A helical minibinder for a MobB domain protein

The starting design is an 81-residue minibinder that lays two helices against a molybdopterin-guanine dinucleotide biosynthesis protein B (MobB) domain-containing protein from Pseudomonadota. All structures and effects on binding here are computed, and none has been tested experimentally.

Target: MRVYGVIGWKNAGKTSLMERLVAEITRRGFTVSTVKHVHHDVDLDQPGKDSHRHRAAGASEVVLASAHRFALMREHRGREPDLPEVLARMAPVDLILVEGYKRDAHAKIEVFRREAGHDLIQPGDALVRAVATDTALEPLPVPLLDLNNTAQIADFILAEVGLGAGLAL

Starting design: NDDGGDGDDAARERRRQFYIGLYRITMALMRIVADMINRAHKKLAKAGGRRARRLRRLIAFLNAIIDLLSRIRNANLDLAQ

The two are predicted to dock like this:
Amino acid sequence: MRVYGVIGWKNAGKTSLMERLVAEITRRGFTVSTVKHVHHDVDLDQPGKDSHRHRAAGASEVVLASAHRFALMREHRGREPDLPEVLARMAPVDLILVEGYKRDAHAKIEVFRREAGHDLIQPGDALVRAVATDTALEPLPVPLLDLNNTAQIADFILAEVGLGAGLAL
Amino acid sequence: NDDGGDGDDAARERRRQFYIGLYRITMALMRIVADMINRAHKKLAKAGGRRARRLRRLIAFLNAIIDLLSRIRNANLDLAQ
């Protein structure tokens, strides 16, 4: 199972790119799952929903299951699981795309938009293997990809993880 | 046929935790190598001629080590599942 990351500052376009990559890589016939690091301020469910009520009452896990979907929410004892623990519990797929976790040591691309108002991460992190951007940048030691060209970015990621067009399964 | 007892579940969890541990070690090694690459790039920015060529070869070698460690990490993840 292969792992590849998408990082960038807030409002750089990470979530939009993640959605486009999942659609494109799935369209190419690969199975894809995602992991996103979510800050504790983000609600996973809404107050008033049965799952929220069960968690608020102290349930250690809440499972929502239907014919088409399965969701598990697990409350952790004393510590947040790290990325390896999360990955080890996921069902096998061809590729896992990781949104965020910029300090973790998986290979990743950086999404960069100048409007987001932050500096590039890549110059300080050799695990950032390319920068996907919509603006002109000075040369970097890694490829510059067009943020709006989903096929180009998917080609790069699949080649990086050994799932490129020449690796028919 | 597996008996499916608590002992088997505990053994599966210990195995998972062992390979997660190896994954973490591999990630730590990858971070060390990535820091070496970063430092080599800083030196390359100031270098010319033969020294620049040696630094580019070093960076290429260190990137190859990152690729190898990534495959080992992926294998440990597969074994943890």

The binder's first helix runs from the target helix bearing P84 across the target loops around A105 and L127. Its second reaches from target R129 to the target's N-terminus. Mutations always name binder residues, and each mutant is made from and compared with the template, the best design so far.

What happens with E13W, R16E and R31Q? Binder E13 pairs with target R89, and binder R16 lies against target A88 and R89. Binder R31 forms a salt bridge with target D125 and hydrogen-bonds to the target's R103 backbone. The mutant ranks lower. Its new side chains at most graze the target, so the lost polar bonds are a likely cause.

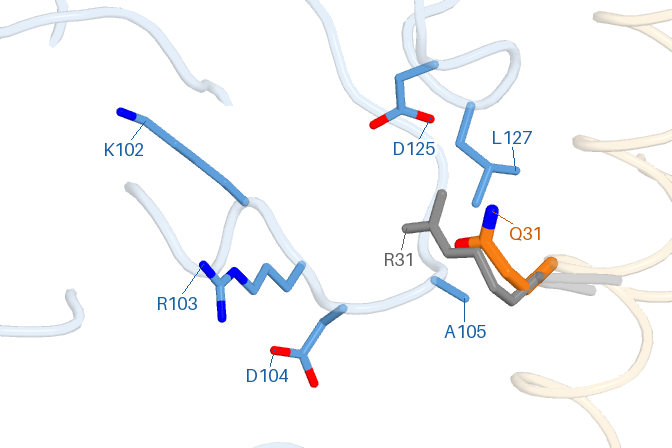
R31Q near target R103 and D125, with the old side chain gray, the new one orange and target residues blue. Throughout, dashed lines are the polar contacts of just the one model drawn; the description keeps to bonds found in a majority of the models.

How about N63Q, D67A and L77V in the second helix? N63 grazes target R129, D67 forms a salt bridge with it, and L77 rests on target M1, L87 and A88. This mutant is inferior by the score. Glutamine still only grazes, alanine gives up the bridge, and valine loses target A88. Either loss could contribute.

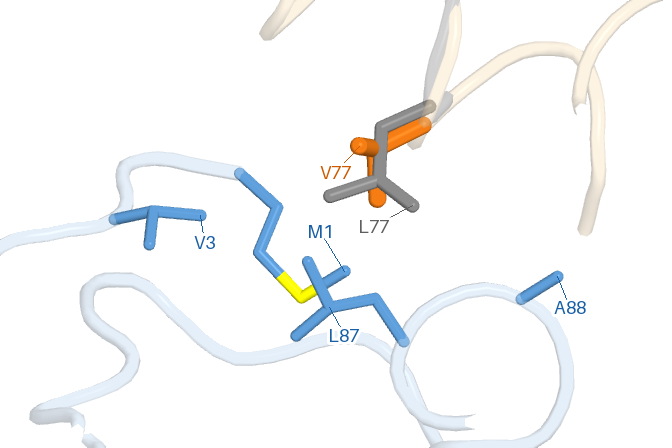
L77V beside target M1, L87 and A88.

What do R24H, M27Y and I37F bring? R24 pairs with target D82 and E85, M27 lies against target P84, D104 and A105, and I37 touches target A126. The mutant ranks far lower, with no reliable placement on the target. Lost charge pairing or crowding by the rings may be responsible.

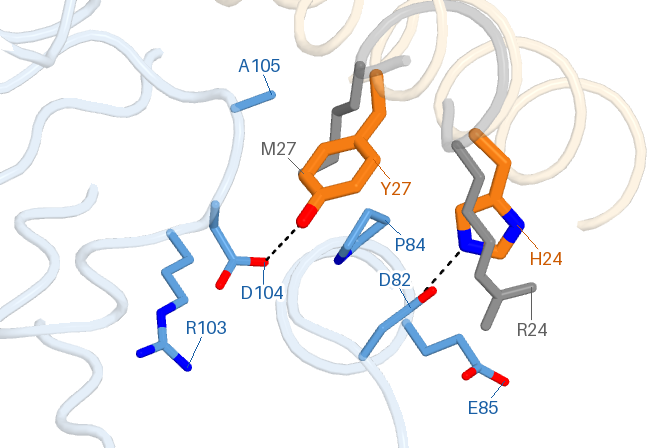
M27Y and R24H near target D82, P84, E85 and A105.

And M27R, R31G and I37N, which replace residues touching target P84, D125 and A126, respectively? The result is far inferior by the score. Its pose is uncertain, but glycine cannot form arginine's salt bridge and may also loosen the helix.

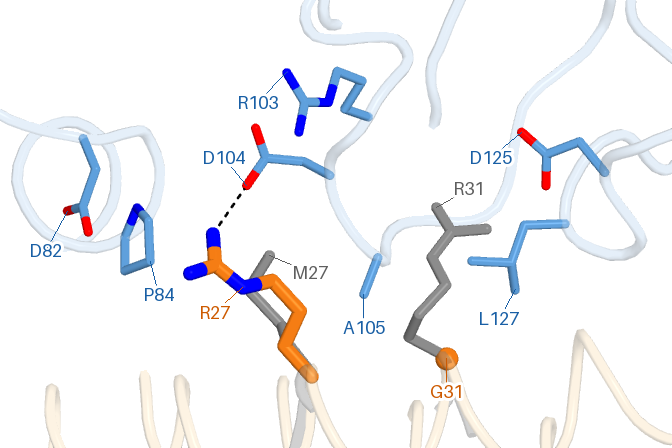
M27R and R31G near target P84, R103 and D125.

What follows from E13D, I20W and A34Y? E13 pairs with target R89, I20 sits on target E85 and A88, and A34 meets target L127. The mutant ranks far lower, and no dependable complex emerges. The two large aromatic side chains may lack room.

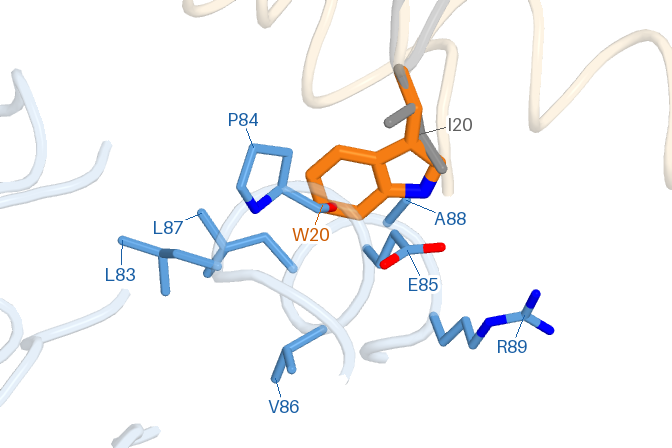
I20W near target E85 and A88, with the mutant laid onto the template's pose.

What does A34L do alone, at that contact with target L127? It ranks far lower, and the binder cannot be placed with confidence. Although leucine suits a hydrophobic partner, the helix probably passes so close here that only a small side chain fits.

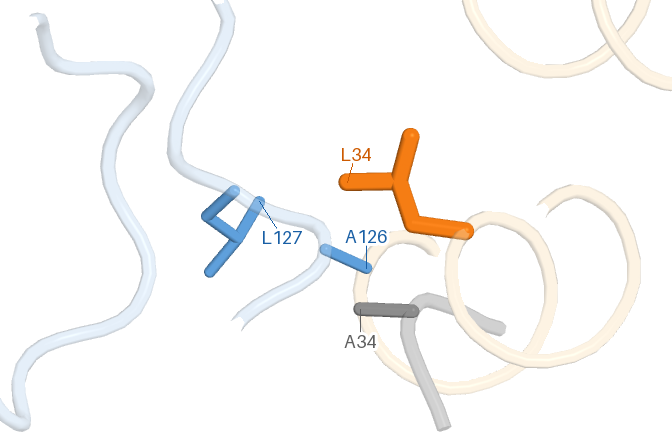
A34L beside target A126 and L127.

How does M27N fare, replacing the methionine against target P84, D104 and A105? It ranks about level, and the template stays. Asparagine keeps only the contact with target A105, suggesting that methionine's wider reach adds little.

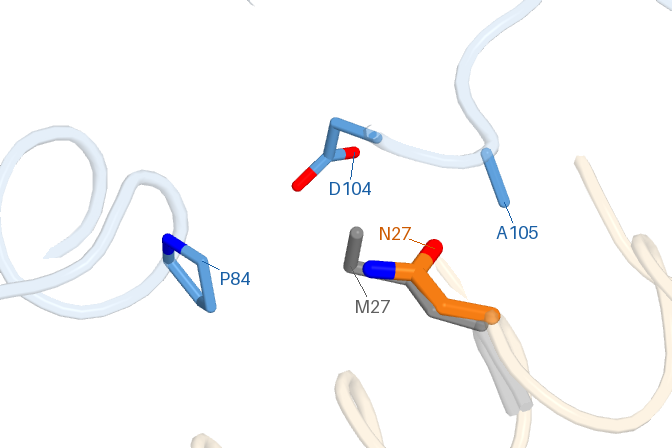
M27N beside target P84, D104 and A105.

What about L77A, at the leucine resting on target M1, L87 and A88? The score is essentially unchanged, and the mutation is not carried forward. Alanine retains only target M1. Elsewhere, contacts with target R89 disappear while new ones form with target L127, R129 and R2, perhaps compensating.

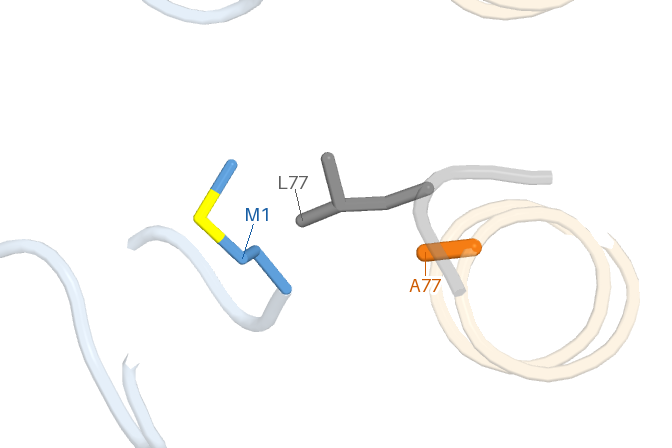
L77A beside target M1, with the old binder laid onto the new pose.

Where does I20Y land, changing only the residue on target E85 and A88? It is far inferior by the score and yields no trustworthy pose. A rigid aromatic ring may fit poorly against this target helix, which would agree with the earlier mutant containing I20W.

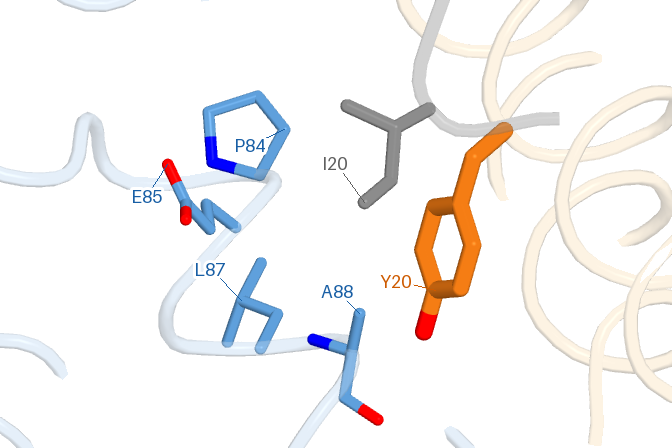
I20Y beside target P84, E85 and A88.

What comes of N74W, where asparagine just brushes target M1, R2 and V3? The mutant ranks higher and becomes the template. Tryptophan settles against target R2, V3 and V161. Its broad ring probably covers nonpolar surface that the short, polar asparagine could hardly reach.

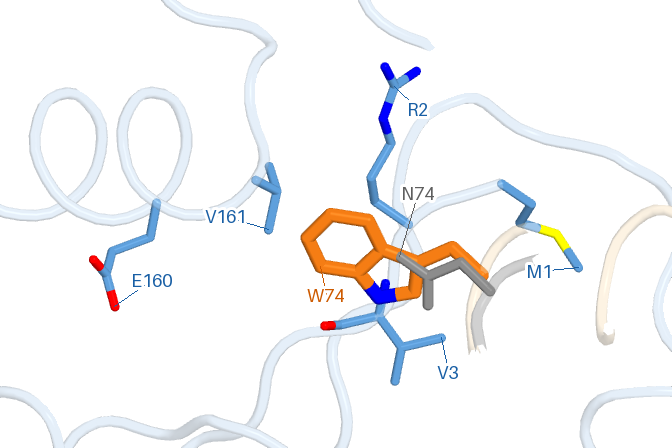
N74W among target R2, V3 and V161.

With W74 in place, what do R16I, A34M and Q81I do? R16 lies against target A88 and R89, A34 meets target L127, and the terminal Q81 skims the area around target L87. The mutant ranks far lower, with its placement unresolved. Given A34L, enlarging position 34 is a plausible cause, though it is not isolated here.

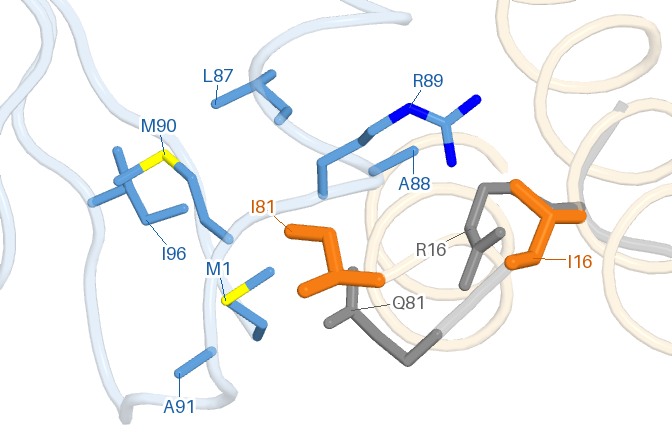
Q81I and R16I near target L87, A88 and R89, with the mutant laid onto the template's pose.

How do I20M, M30W and D67P work out? I20 touches target E85 and A88, M30 touches target A105, and D67 pairs with target R129. The mutant is far inferior by the score and has no reliable pose. Proline removes the charge and may distort the second helix, although the other mutations could also matter.

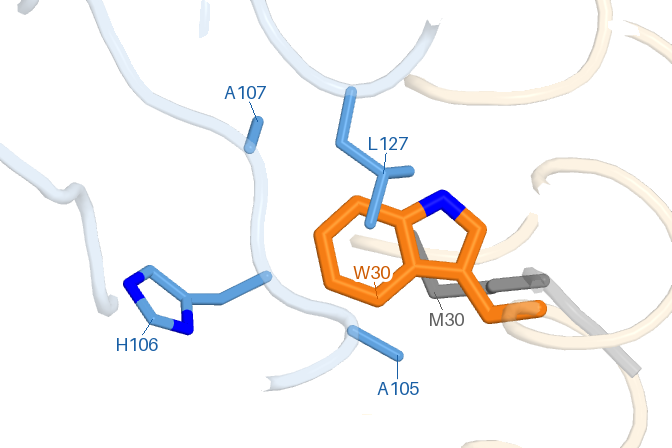
M30W near target A105, H106 and L127.

What of M27L, R31I and N38Y? M27 lies on target P84, R31 pairs with target D125, and N38 hydrogen-bonds to the target backbone at G124 and A126. This mutant ranks far lower, leaving its contacts uncertain. The replacements probably cannot reproduce the polar bonds of binder R31 and N38.

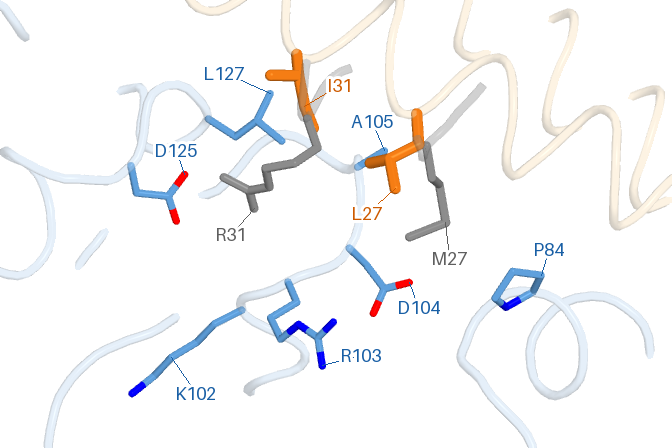
R31I and M27L near target P84, R103 and D125.

How does the combination I32V, N38R and H41A compare? I32 has no lasting target contact, N38 makes those backbone bonds, and H41 rests on target P141. It ranks lower. Arginine touches target G124 without either hydrogen bond, while valine and alanine make no steady contact. The losses at positions 38 and 41 likely explain the drop.

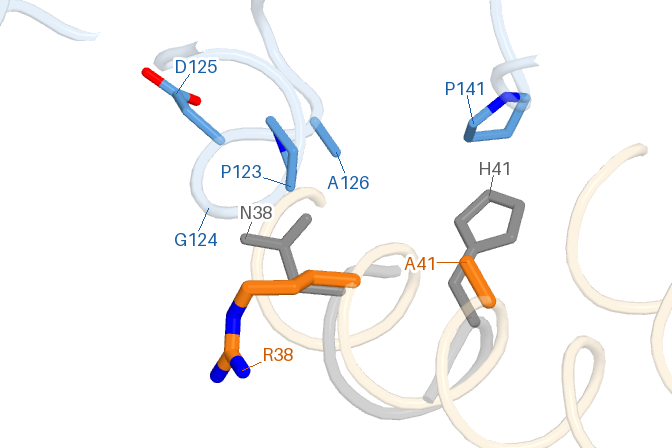
N38R and H41A near target G124, A126 and P141.

What happens with I20L, A45K and R73Q? I20 sits on target E85 and A88, A45 has no regular target partner, and R73 leans on target H106. The mutant is far superior by the score and becomes the template. Leucine adds target P84, glutamine hydrogen-bonds to the target's A105 backbone, and lysine makes no steady contact. Binder M30 also gains target H106 and L127. A closer fit seems likely, but no single mutation can take the credit.

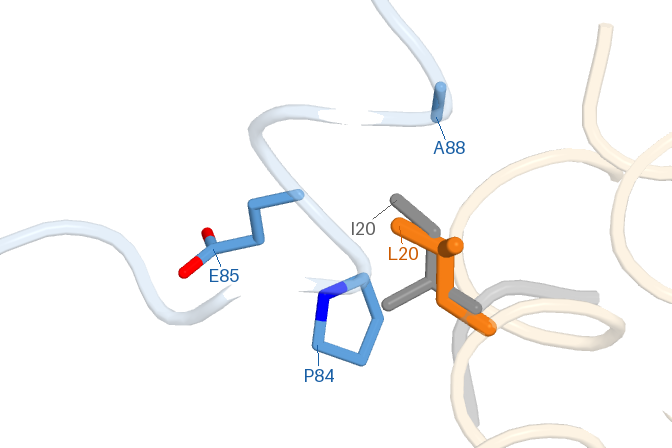
I20L beside target P84, E85 and A88.

From this template, where do L20R, R31L and A34R lead? L20 covers target P84, E85 and A88, R31 bonds to target R103 and D125, and A34 meets target L127. The mutant ranks far lower. R20 keeps only target A88, L31 touches only target A105, and R34 spreads over target D125, A126 and L127. Binder M30 and Q73 lose their recent gains, suggesting that bulk and lost polar bonds disturb the fit.

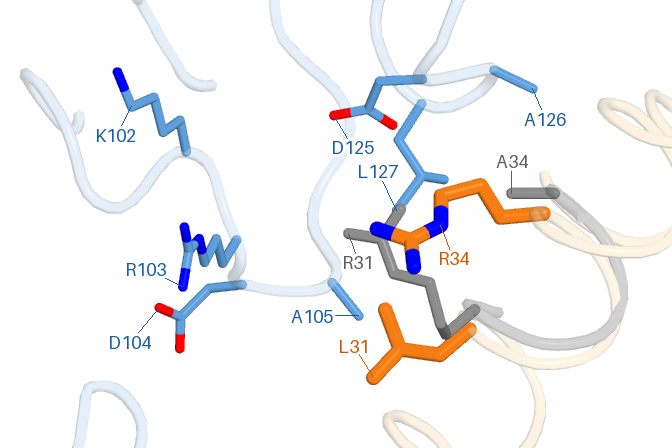
R31L and A34R near target A105, D125 and L127.

The best design overall carries I20L, A45K, R73Q and N74W. It ranks far higher than the start, and its interface is predicted with confidence.

Final design: NDDGGDGDDAARERRRQFYLGLYRITMALMRIVADMINRAHKKLKKAGGRRARRLRRLIAFLNAIIDLLSRIQWANLDLAQ

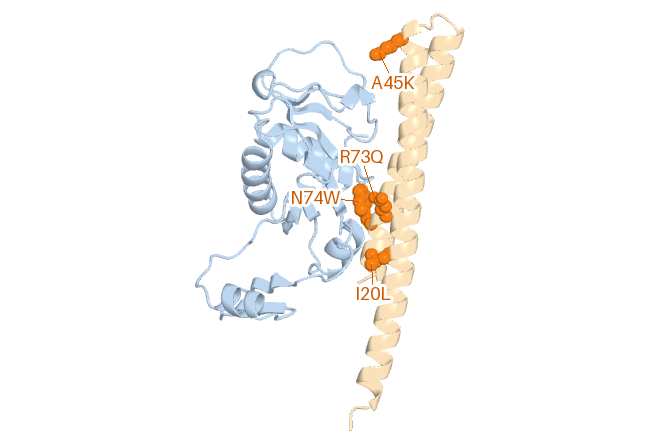
The final complex, with the target pale blue, the binder pale orange and side chains that differ from the start as orange spheres.

What, then, does this target want? The predictions favor a large aromatic residue at binder position 74, against target V3 and V161, and a small alanine at 34, against target L127. Single mutations support both. They also favor leucine at 20 on the target helix and glutamine at 73 for a backbone bond, though these arrive together with K45.

The favored design keeps binder R24, R31 and D67 opposite complementary charges, and binder N38 bonded to the target backbone. Every mutant replacing one of these ranks lower, always alongside other changes. Binder positions 27 and 77 tolerate asparagine and alanine, respectively. For predicted binding, avoid aromatic rings at 20, larger side chains at 34 and, more tentatively, glycine or proline within the helices.